How does a small protein grip a surface where acidic and basic side chains sit among leucines, asparagines and a tryptophan? This site on a bacterial EF-hand domain-containing protein spreads that mixture across helices and loops, and any polar group a binder covers must give up some of its water.

Target sequence: MIDYTKFDVMFMDEVIASVDLKPEGSDKPYVINYIKGFNKQFSPDSEGYITKEELERWLKWRVFPSTRVNAKELLAKLGLNNYNRWAIVRKTHGVMADDEIWIRFKGETLKHRDVTLRKYLYYPEEA

Starting minibinder, 81 residues: MSEEYKDLTKEEIEKIAKELIKEYLKENGEEDKIEEVINELKKELKDAESAFKFLNDKFDDDIFMALFLAGLDKAKEKKKQ

Here is the predicted structure of the unmutated complex.
């Protein structure tokens, strides 16, 4: 069973952070960063928690905006009737054309080659 | 979404939504609104799709919706057993 409340943030096939949306004993998301420097995804407090606002701000980077001209068409392609960032991300894995960051939910065995919008760019011999 | 959760009953979906509504409103200091919001849910609730739309419109909260979807997933898994 896939647990959509827990996920890894991936850079290609490398895990760079892990997130628990509803950790036991807290109402704030829990985050572990595995890398430092520029590509660090989150800024947790000393106990490992981020605010809901930080997570929501990060999530906006992982999904097309509701104001996009063809947003309704994109929703329909995903089998969705309503705009919601989690409903979208569960289907897109947060893949965006401008970077190599994506979301792998707990229990998934996907690789970057399975989710990328630009397979021919990254994996030309397999395409 | 209605195809993905078609085997869930109205009562199962309502139970999941009610528990999340209660928790959310308590955490935000709005406990006095729980009964009102649950009554609104009951009026709109037909299936997973109508519940999703109601909650998404009512709360506009990404984490709340993630927890609701996770609840539906758990209920779907129970029916597969």
């Amino acid at each position: 069973m896939i647990d959509y409340t827990k996920f890894d943030v991936m850079f290609m096939d490398e895990v760079i952070a892990s997130v628990d949306l509803k950790p036991e004993g807290s109402d704030k998301p829990y985050v572990i960063n595995y890398i430092k420097g520029f590509n660090k995804q989150f800024s947790p407090d000393s106990e490992g928690y981020i605010t809901k606002e930080e997570l929501e701000r990060w999530l906006k980077w992982r999904v097309f905006p509701s104001t996009r001209v063809n947003a309704k068409e994109l929703l329909a392609k995903l089998g969705l009737n309503n705009y919601n960032r989690w409903a979208i991300v569960r289907k897109t894995h947060g893949v965006m054309a401008d970077d190599e960051i994506w979301i792998r939910f707990k229990g998934e065995t996907l690789k970057h080659r399975d989710v990328t919008l630009r397979k021919y760019l990254y994996y030309p011999e397999e395409a | 979404m209605s195809e993905e959760y078609k085997d869930l009953t109205k009562e199962e979906i309502e139970k999941i939504a009610k528990e999340l509504i209660k928790e959310y409103l308590k955490e935000n200091g709005e406990e006095d609104k729980i009964e009102e919001v649950i009554n609104e849910l009951k009026k709109e609730l037909k299936d997973a799709e109508s519940a999703f739309k109601f909650l998404n419109d009512k709360f506009d909260d990404d984490i709340f919706m993630a927890l609701f979807l996770a609840g539906l997933d758990k209920a779907k898994e129970k029916k597969k057993q």

All structures and binding outcomes here come from computation, not measurement. Each variant makes one swap in the current lead, which at first is the starting binder.

## Variant 1: A70D

Q: A70, in binder helix 4, only grazes target T5 and R90. Is A70D worth pursuing for binding?

A: Yes, it is predicted to bind better and becomes the current lead. D70 rests against target T5 and forms a salt bridge with K22. That pairing probably outweighs the nearby negative charge of target D3 and the loss of hydrogen bonds from binder M1 and Y5.

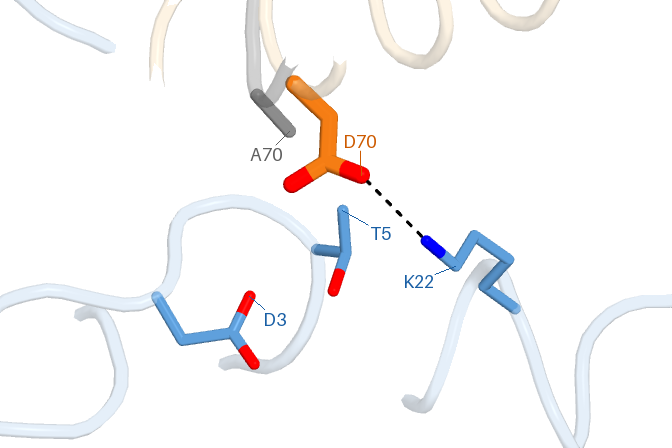
A70D beside target D3, T5 and K22, with the old side chain gray, the new one orange and target residues blue. The close-ups each come from a single predicted structure, whose polar contacts are dashed; the text counts only contacts that most of the models share.

## Variant 2: L67F

Q: L67, in binder helix 4, lies against target K22. Would adopting L67F improve the current lead?

A: Yes, an improvement is predicted, and the swap is kept. F67 reaches target L21 as well as K22, while binder Y5 and D62 gain hydrogen bonds. The larger ring likely covers more nonpolar surface on this target loop.

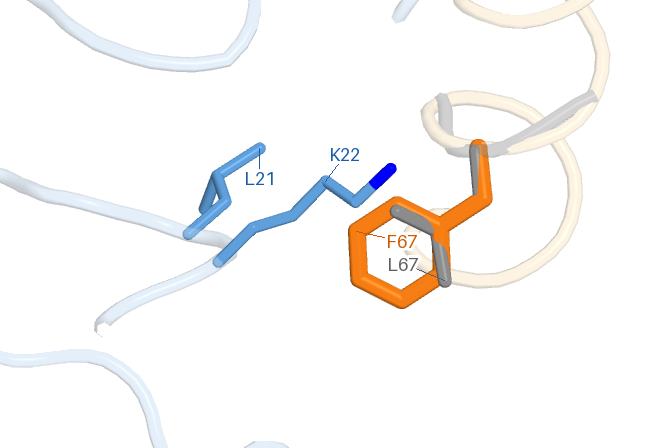
L67F with target L21 and K22.

## Variant 3: D61W

Q: Binder loop residue D61 sits near the like charge of target E56. Would D61W bind better or worse than the current lead?

A: Neither; predicted binding is about the same, so D61 stays. W61 contacts target K52 and E56, and binder E27 pairs with that lysine. Binder D62 trades target L59 and W86 contacts for hydrogen bonds to E56 and N84, while binder Y5 loses its hydrogen bond. Gains and losses may cancel.

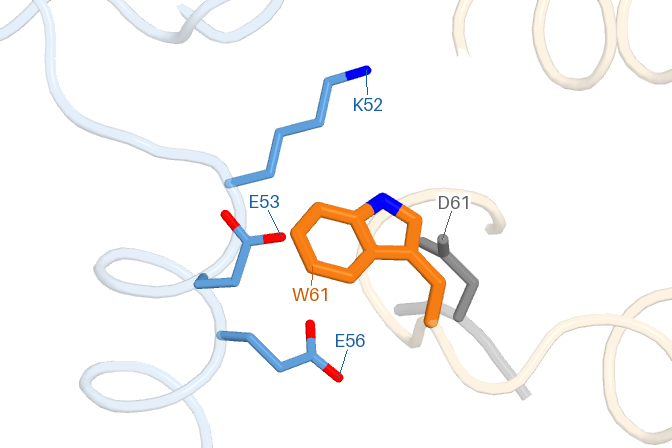
D61W with target K52, E53 and E56.

## Variant 4: F67I

Q: Binder F67 touches target L21 and K22. Briefly, what does F67I do to binding?

A: It impairs predicted binding, so F67 stays. Isoleucine keeps target K22 but misses L21, as leucine does, suggesting that the ring's reach matters beyond simple hydrophobicity.

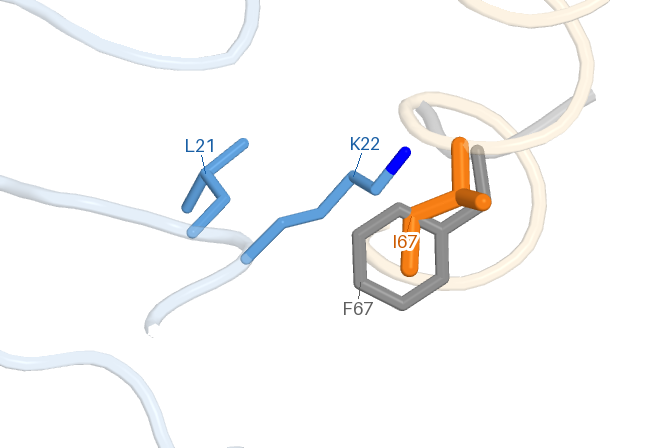
F67I with target L21 and K22.

## Variant 5: N56Q

Q: N56, in binder helix 3, nestles against target N84 and hydrogen-bonds to it and to the Y83 backbone. Does N56Q reduce binding?

A: Yes, predicted binding falls sharply, and N56 stays. Q56 keeps only the hydrogen bond to target N84, and binder K53 and D62 each lose packing. The amide is the same, but an extra methylene probably puts it out of register with the target backbone.

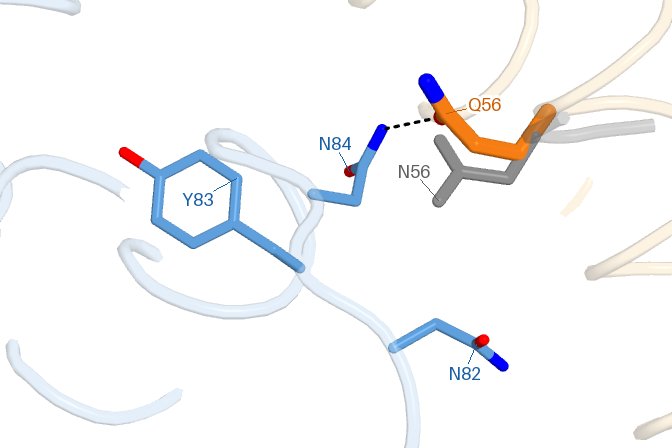
N56Q with target N82, Y83 and N84.

## Variant 6: E27Q

Q: E27, in binder helix 1, has no lasting target contact in the current lead. Is E27Q worth pursuing?

A: Not for binding, which is predicted to be essentially unchanged, so E27 stays. Q27 merely brushes target D27. Removing a charge so loosely engaged apparently matters little.

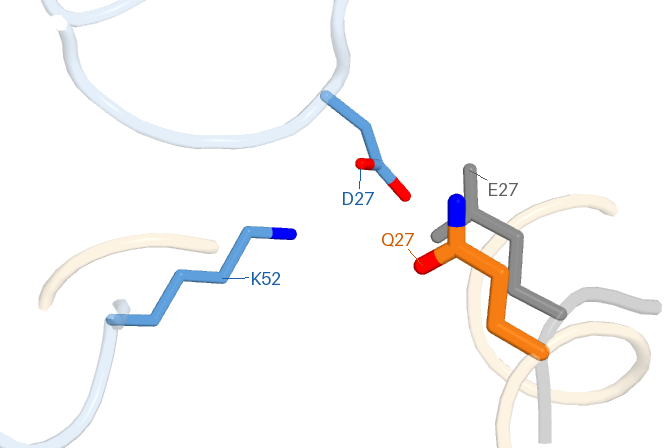
E27Q with target D27 and K52.

## Variant 7: D73W

Q: D73, in binder helix 4, forms a salt bridge with target R90. Would moving to D73W improve the current lead?

A: No, it is a large predicted setback and is dropped. W73 lies against target I2 and Y4 and hydrogen-bonds to the I2 backbone, while binder F67 and L69 add contacts. These gains seemingly cannot replace the lost charge pair.

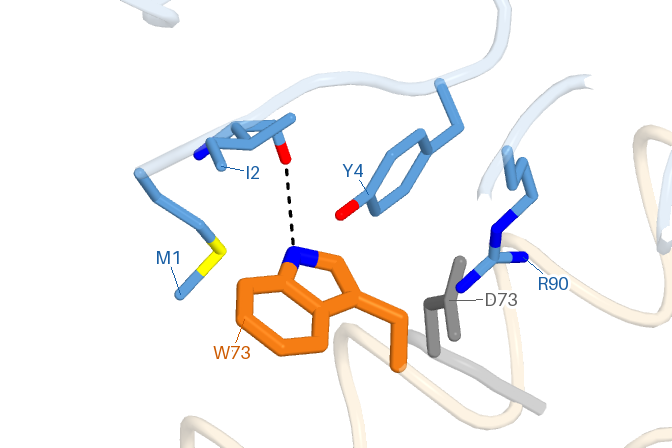
D73W with target M1, I2, Y4 and R90.

## Variant 8: D61Y

Q: Binder D61 still sits near acidic target E56. Would D61Y bind better or worse than the current lead?

A: Better, by prediction, and it is carried forward. Y61 settles against target K52 and E56, with the same changes at binder Y5, E27 and D62 that tryptophan brings. Replacing repulsion with packing plausibly helps, but the contacts do not explain why tyrosine gains where tryptophan does not.

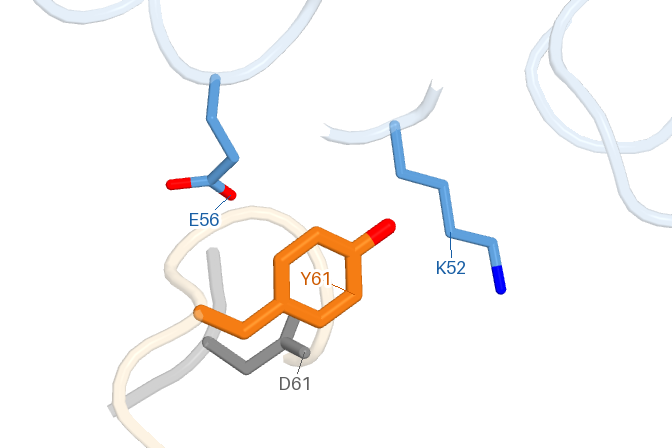
D61Y with target K52 and E56.

## Variant 9: A66F

Q: A66, in binder helix 4, sets its methyl against target W86. In short, how does A66F affect binding?

A: It severely impairs modelled binding, so A66 stays. F66 touches target Y4, T5 and L21 along with W86, but binder K53, D62 and I63 each lose packing. The ring may prop apart surfaces that alanine lets close.

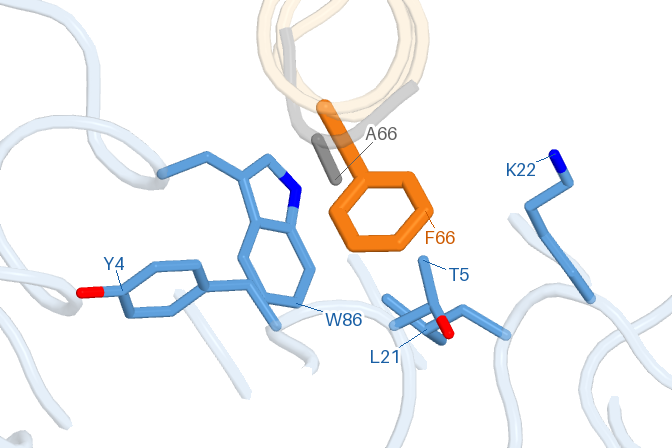
A66F with target Y4, T5, L21, K22 and W86.

## Variant 10: E27K

Q: Binder E27 now touches like-charged target D27 and forms a salt bridge with target K52. Does E27K reduce binding?

A: No, predicted binding holds, and the current lead stands. K27 still touches target D27, but both the repulsion and the salt bridge are gone, perhaps offsetting each other.

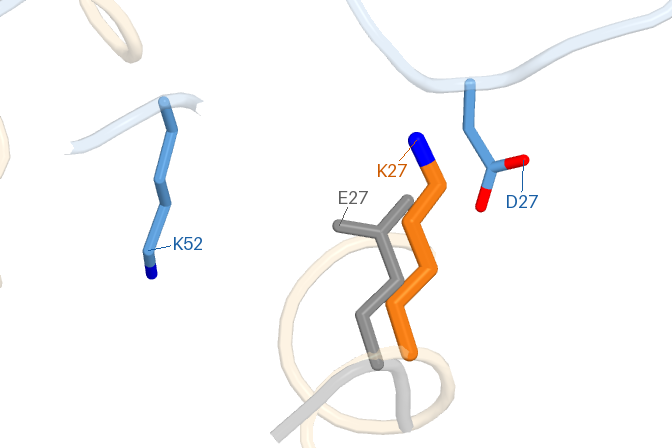
E27K with target D27 and K52.

## Variant 11: A66D

Q: Binder A66 rests on target W86. Is A66D worth pursuing for binding?

A: No, it is predicted to bind far worse and is discarded. The binder cannot be placed reliably, so its new contacts are unknown. Burying a carboxylate against tryptophan would likely be costly, since the charge loses its surrounding water.

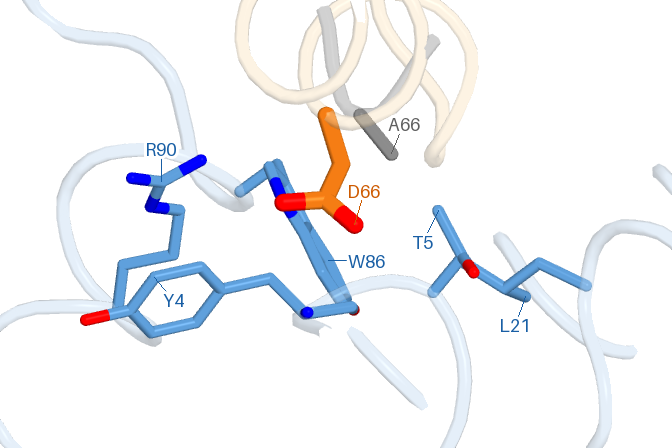
A66D laid onto the earlier design's pose, with target Y4, T5, L21, W86 and R90.

## Variant 12: E27D

Q: Binder E27 meets both target D27 and K52. Would switching to E27D improve the current lead?

A: No, the prediction is a lateral change, and E27 stays. The shorter acid loses the salt bridge and packing while remaining near target D27. Together with the glutamine and lysine results, this suggests the position contributes little.

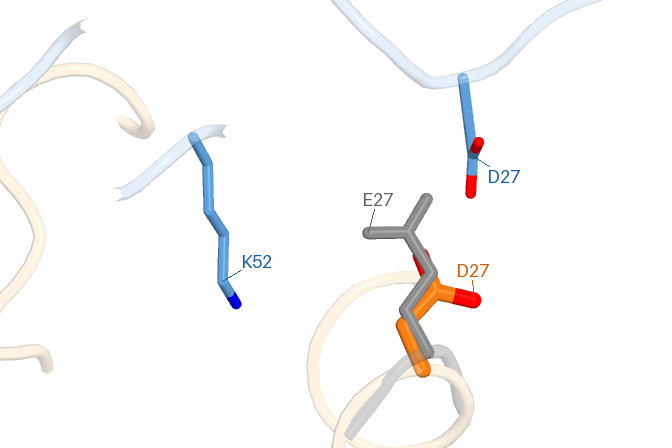
Binder swap E27D with the target's D27 and K52.

## Variant 13: D73Y

Q: Binder D73 pairs with target R90. Would D73Y bind better or worse than the current lead?

A: Far worse in the prediction, so D73 stays. Y73 contacts target M1, I2 and Y4 and hydrogen-bonds to the I2 backbone, while binder K53, Y61 and D62 lose some packing. As with tryptophan, the missing salt bridge is the likely cost.

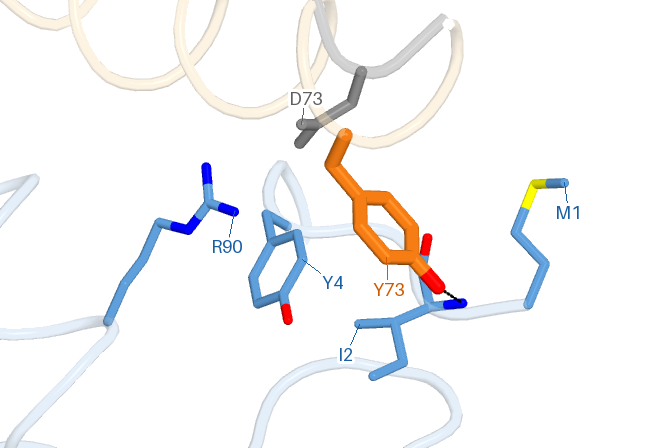
D73Y with target M1, I2, Y4 and R90.

## Variant 14: D62Y

Q: D62, in binder helix 4, forms a salt bridge with target R85 and hydrogen-bonds to target N84 and, through its backbone, E56. Briefly, what does D62Y do to binding?

A: It greatly impairs predicted binding and is dropped. Y62 lies against all three target residues and keeps the backbone bond, but loses the salt bridge and the N84 hydrogen bond. Those polar links appear to matter more than relieving repulsion from target E56.

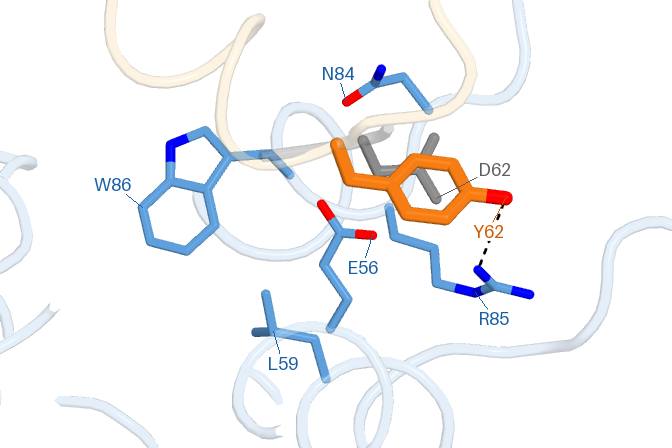
D62Y with target E56, L59, N84, R85 and W86.

## Variant 15: L69E

Q: L69, in binder helix 4, leans on target R90. Does L69E reduce binding?

A: Yes, computed binding drops steeply, and L69 stays. No dependable bound arrangement emerges, so any explanation is tentative. Arginine has a hydrocarbon stem as well as a charge, and leucine may supply nonpolar packing that glutamate cannot.

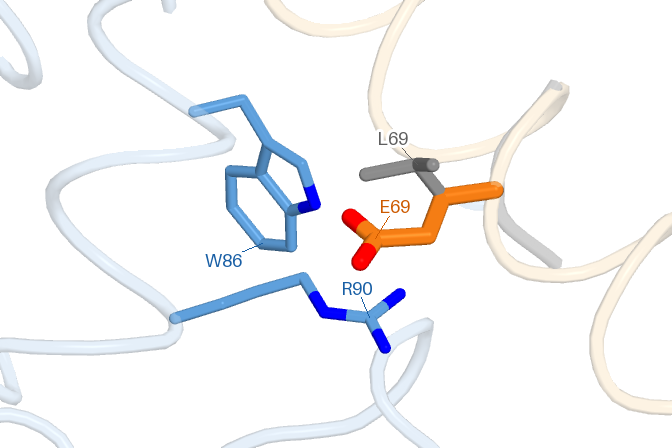
L69E laid onto the earlier design's pose, with target W86 and R90.

## Variant 16: I63M

Q: I63, in binder helix 4, contacts target L55, E56, L59 and W86, and its backbone hydrogen-bonds to E56. Is I63M worth pursuing?

A: Not for binding, which is expected to stay about level, so I63 remains. M63 keeps those contacts and adds target L21, while binder D62 trades some packing for a hydrogen bond. This mostly nonpolar patch seems to accept either shape.

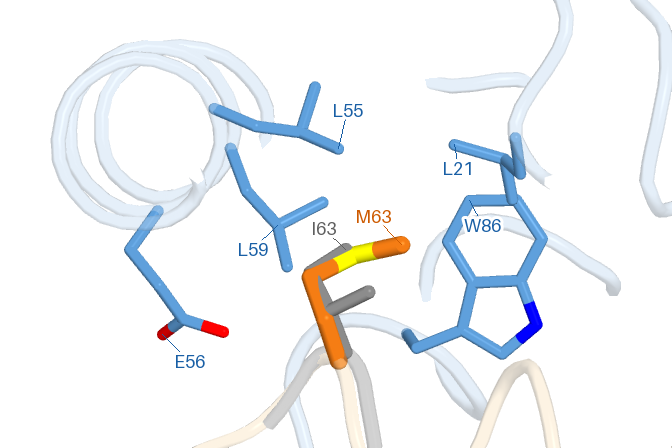
I63M with target L21, L55, E56, L59 and W86.

## Variant 17: Y5N

Q: Y5, in a loop near the binder's N-terminus, only skims target R90. Would adopting Y5N improve the current lead?

A: No, a large setback is predicted, and Y5 stays. N5 makes no persistent target contact, while binder L69 picks up target A87. The contacts do not explain so large a loss.

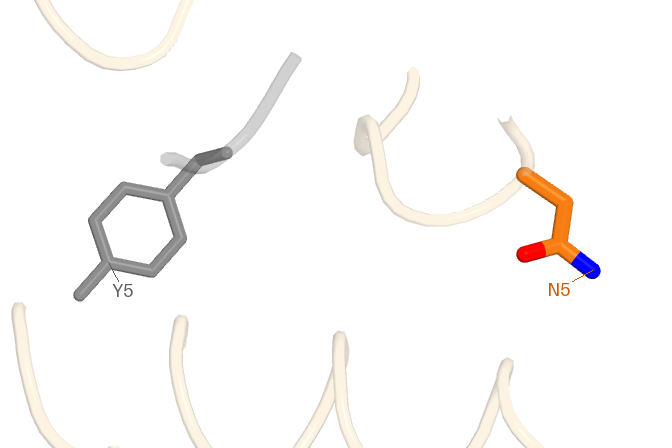
Y5N with the old binder laid onto the new pose and no target residue close enough to draw.

## Variant 18: D73I

Q: Binder D73 holds its salt bridge to target R90. Would D73I bind better or worse than the current lead?

A: Much worse, as modelled, so D73 stays. I73 finds no stable partner, the binder shifts, and its D70 loses the salt bridge to target K22. Aromatic and aliphatic swaps alike give up the pairing with target R90, pointing to that loss as the shared cause.

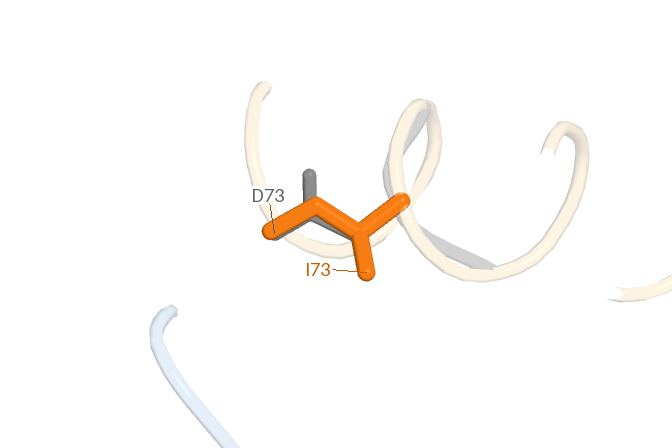
D73I with the old binder laid onto the new pose and no target residue near enough to show.

## Variant 19: D62E

Q: Binder D62 engages target E56, N84 and R85. Does D62E reduce binding?

A: Yes, predicted binding is far weaker, and D62 stays. E62 keeps the salt bridge to target R85, but its hydrogen bonds rearrange and its packing against N84 disappears. Binder D70 also loses its bridge to target K22. Length therefore seems to matter alongside charge.

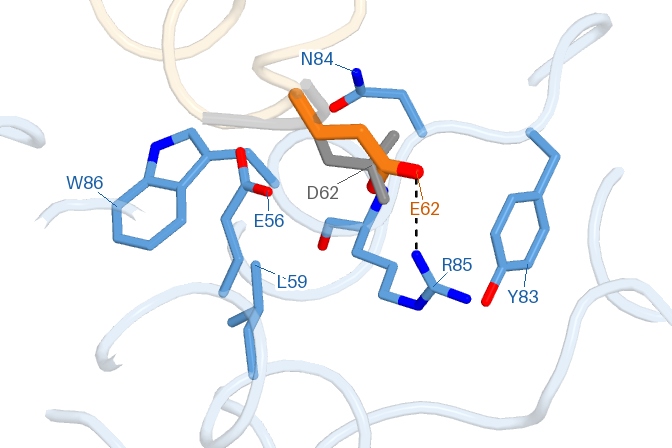
D62E with target E56, L59, Y83, N84, R85 and W86.

## What this target wants

The best design overall is A70D+L67F+D61Y, predicted to bind far better than the start, with a confidently modelled interface.

Final sequence: MSEEYKDLTKEEIEKIAKELIKEYLKENGEEDKIEEVINELKKELKDAESAFKFLNDKFDYDIFMAFFLDGLDKAKEKKKQ

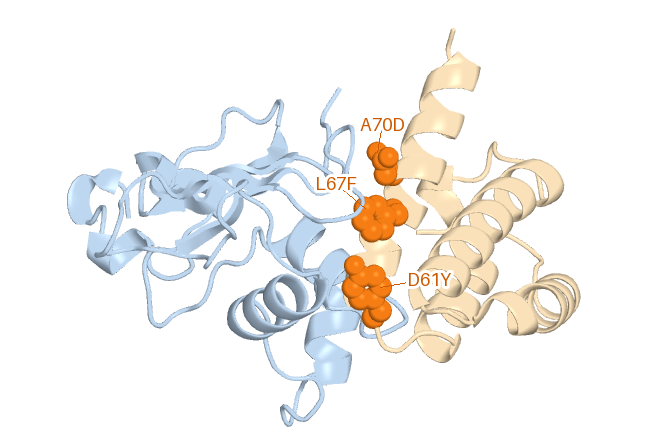
The final complex, with the target pale blue, the binder pale orange and side chains that differ from the start as orange spheres.

The predictions favor an interface carried largely by binder helix 4, with aspartates at 62, 70 and 73 pairing with target R85, K22 and R90, respectively. Between them they favor nonpolar side chains: isoleucine or methionine at 63, a small alanine at 66 against target W86, phenylalanine at 67 reaching target L21, and leucine at 69 on target R90. Elsewhere in the binder, they favor asparagine at 56 for target Y83 and N84, tyrosine at 61 against target K52 and E56, and, for unclear reasons, tyrosine at 5. Binder position 27 tolerates acidic, neutral and basic residues.

The predictions disfavor lengthening binder N56 or D62, trading the acids at 62 or 73 for bulky uncharged groups, shrinking F67, adding bulk at 66, and putting an acid at 66 or 69.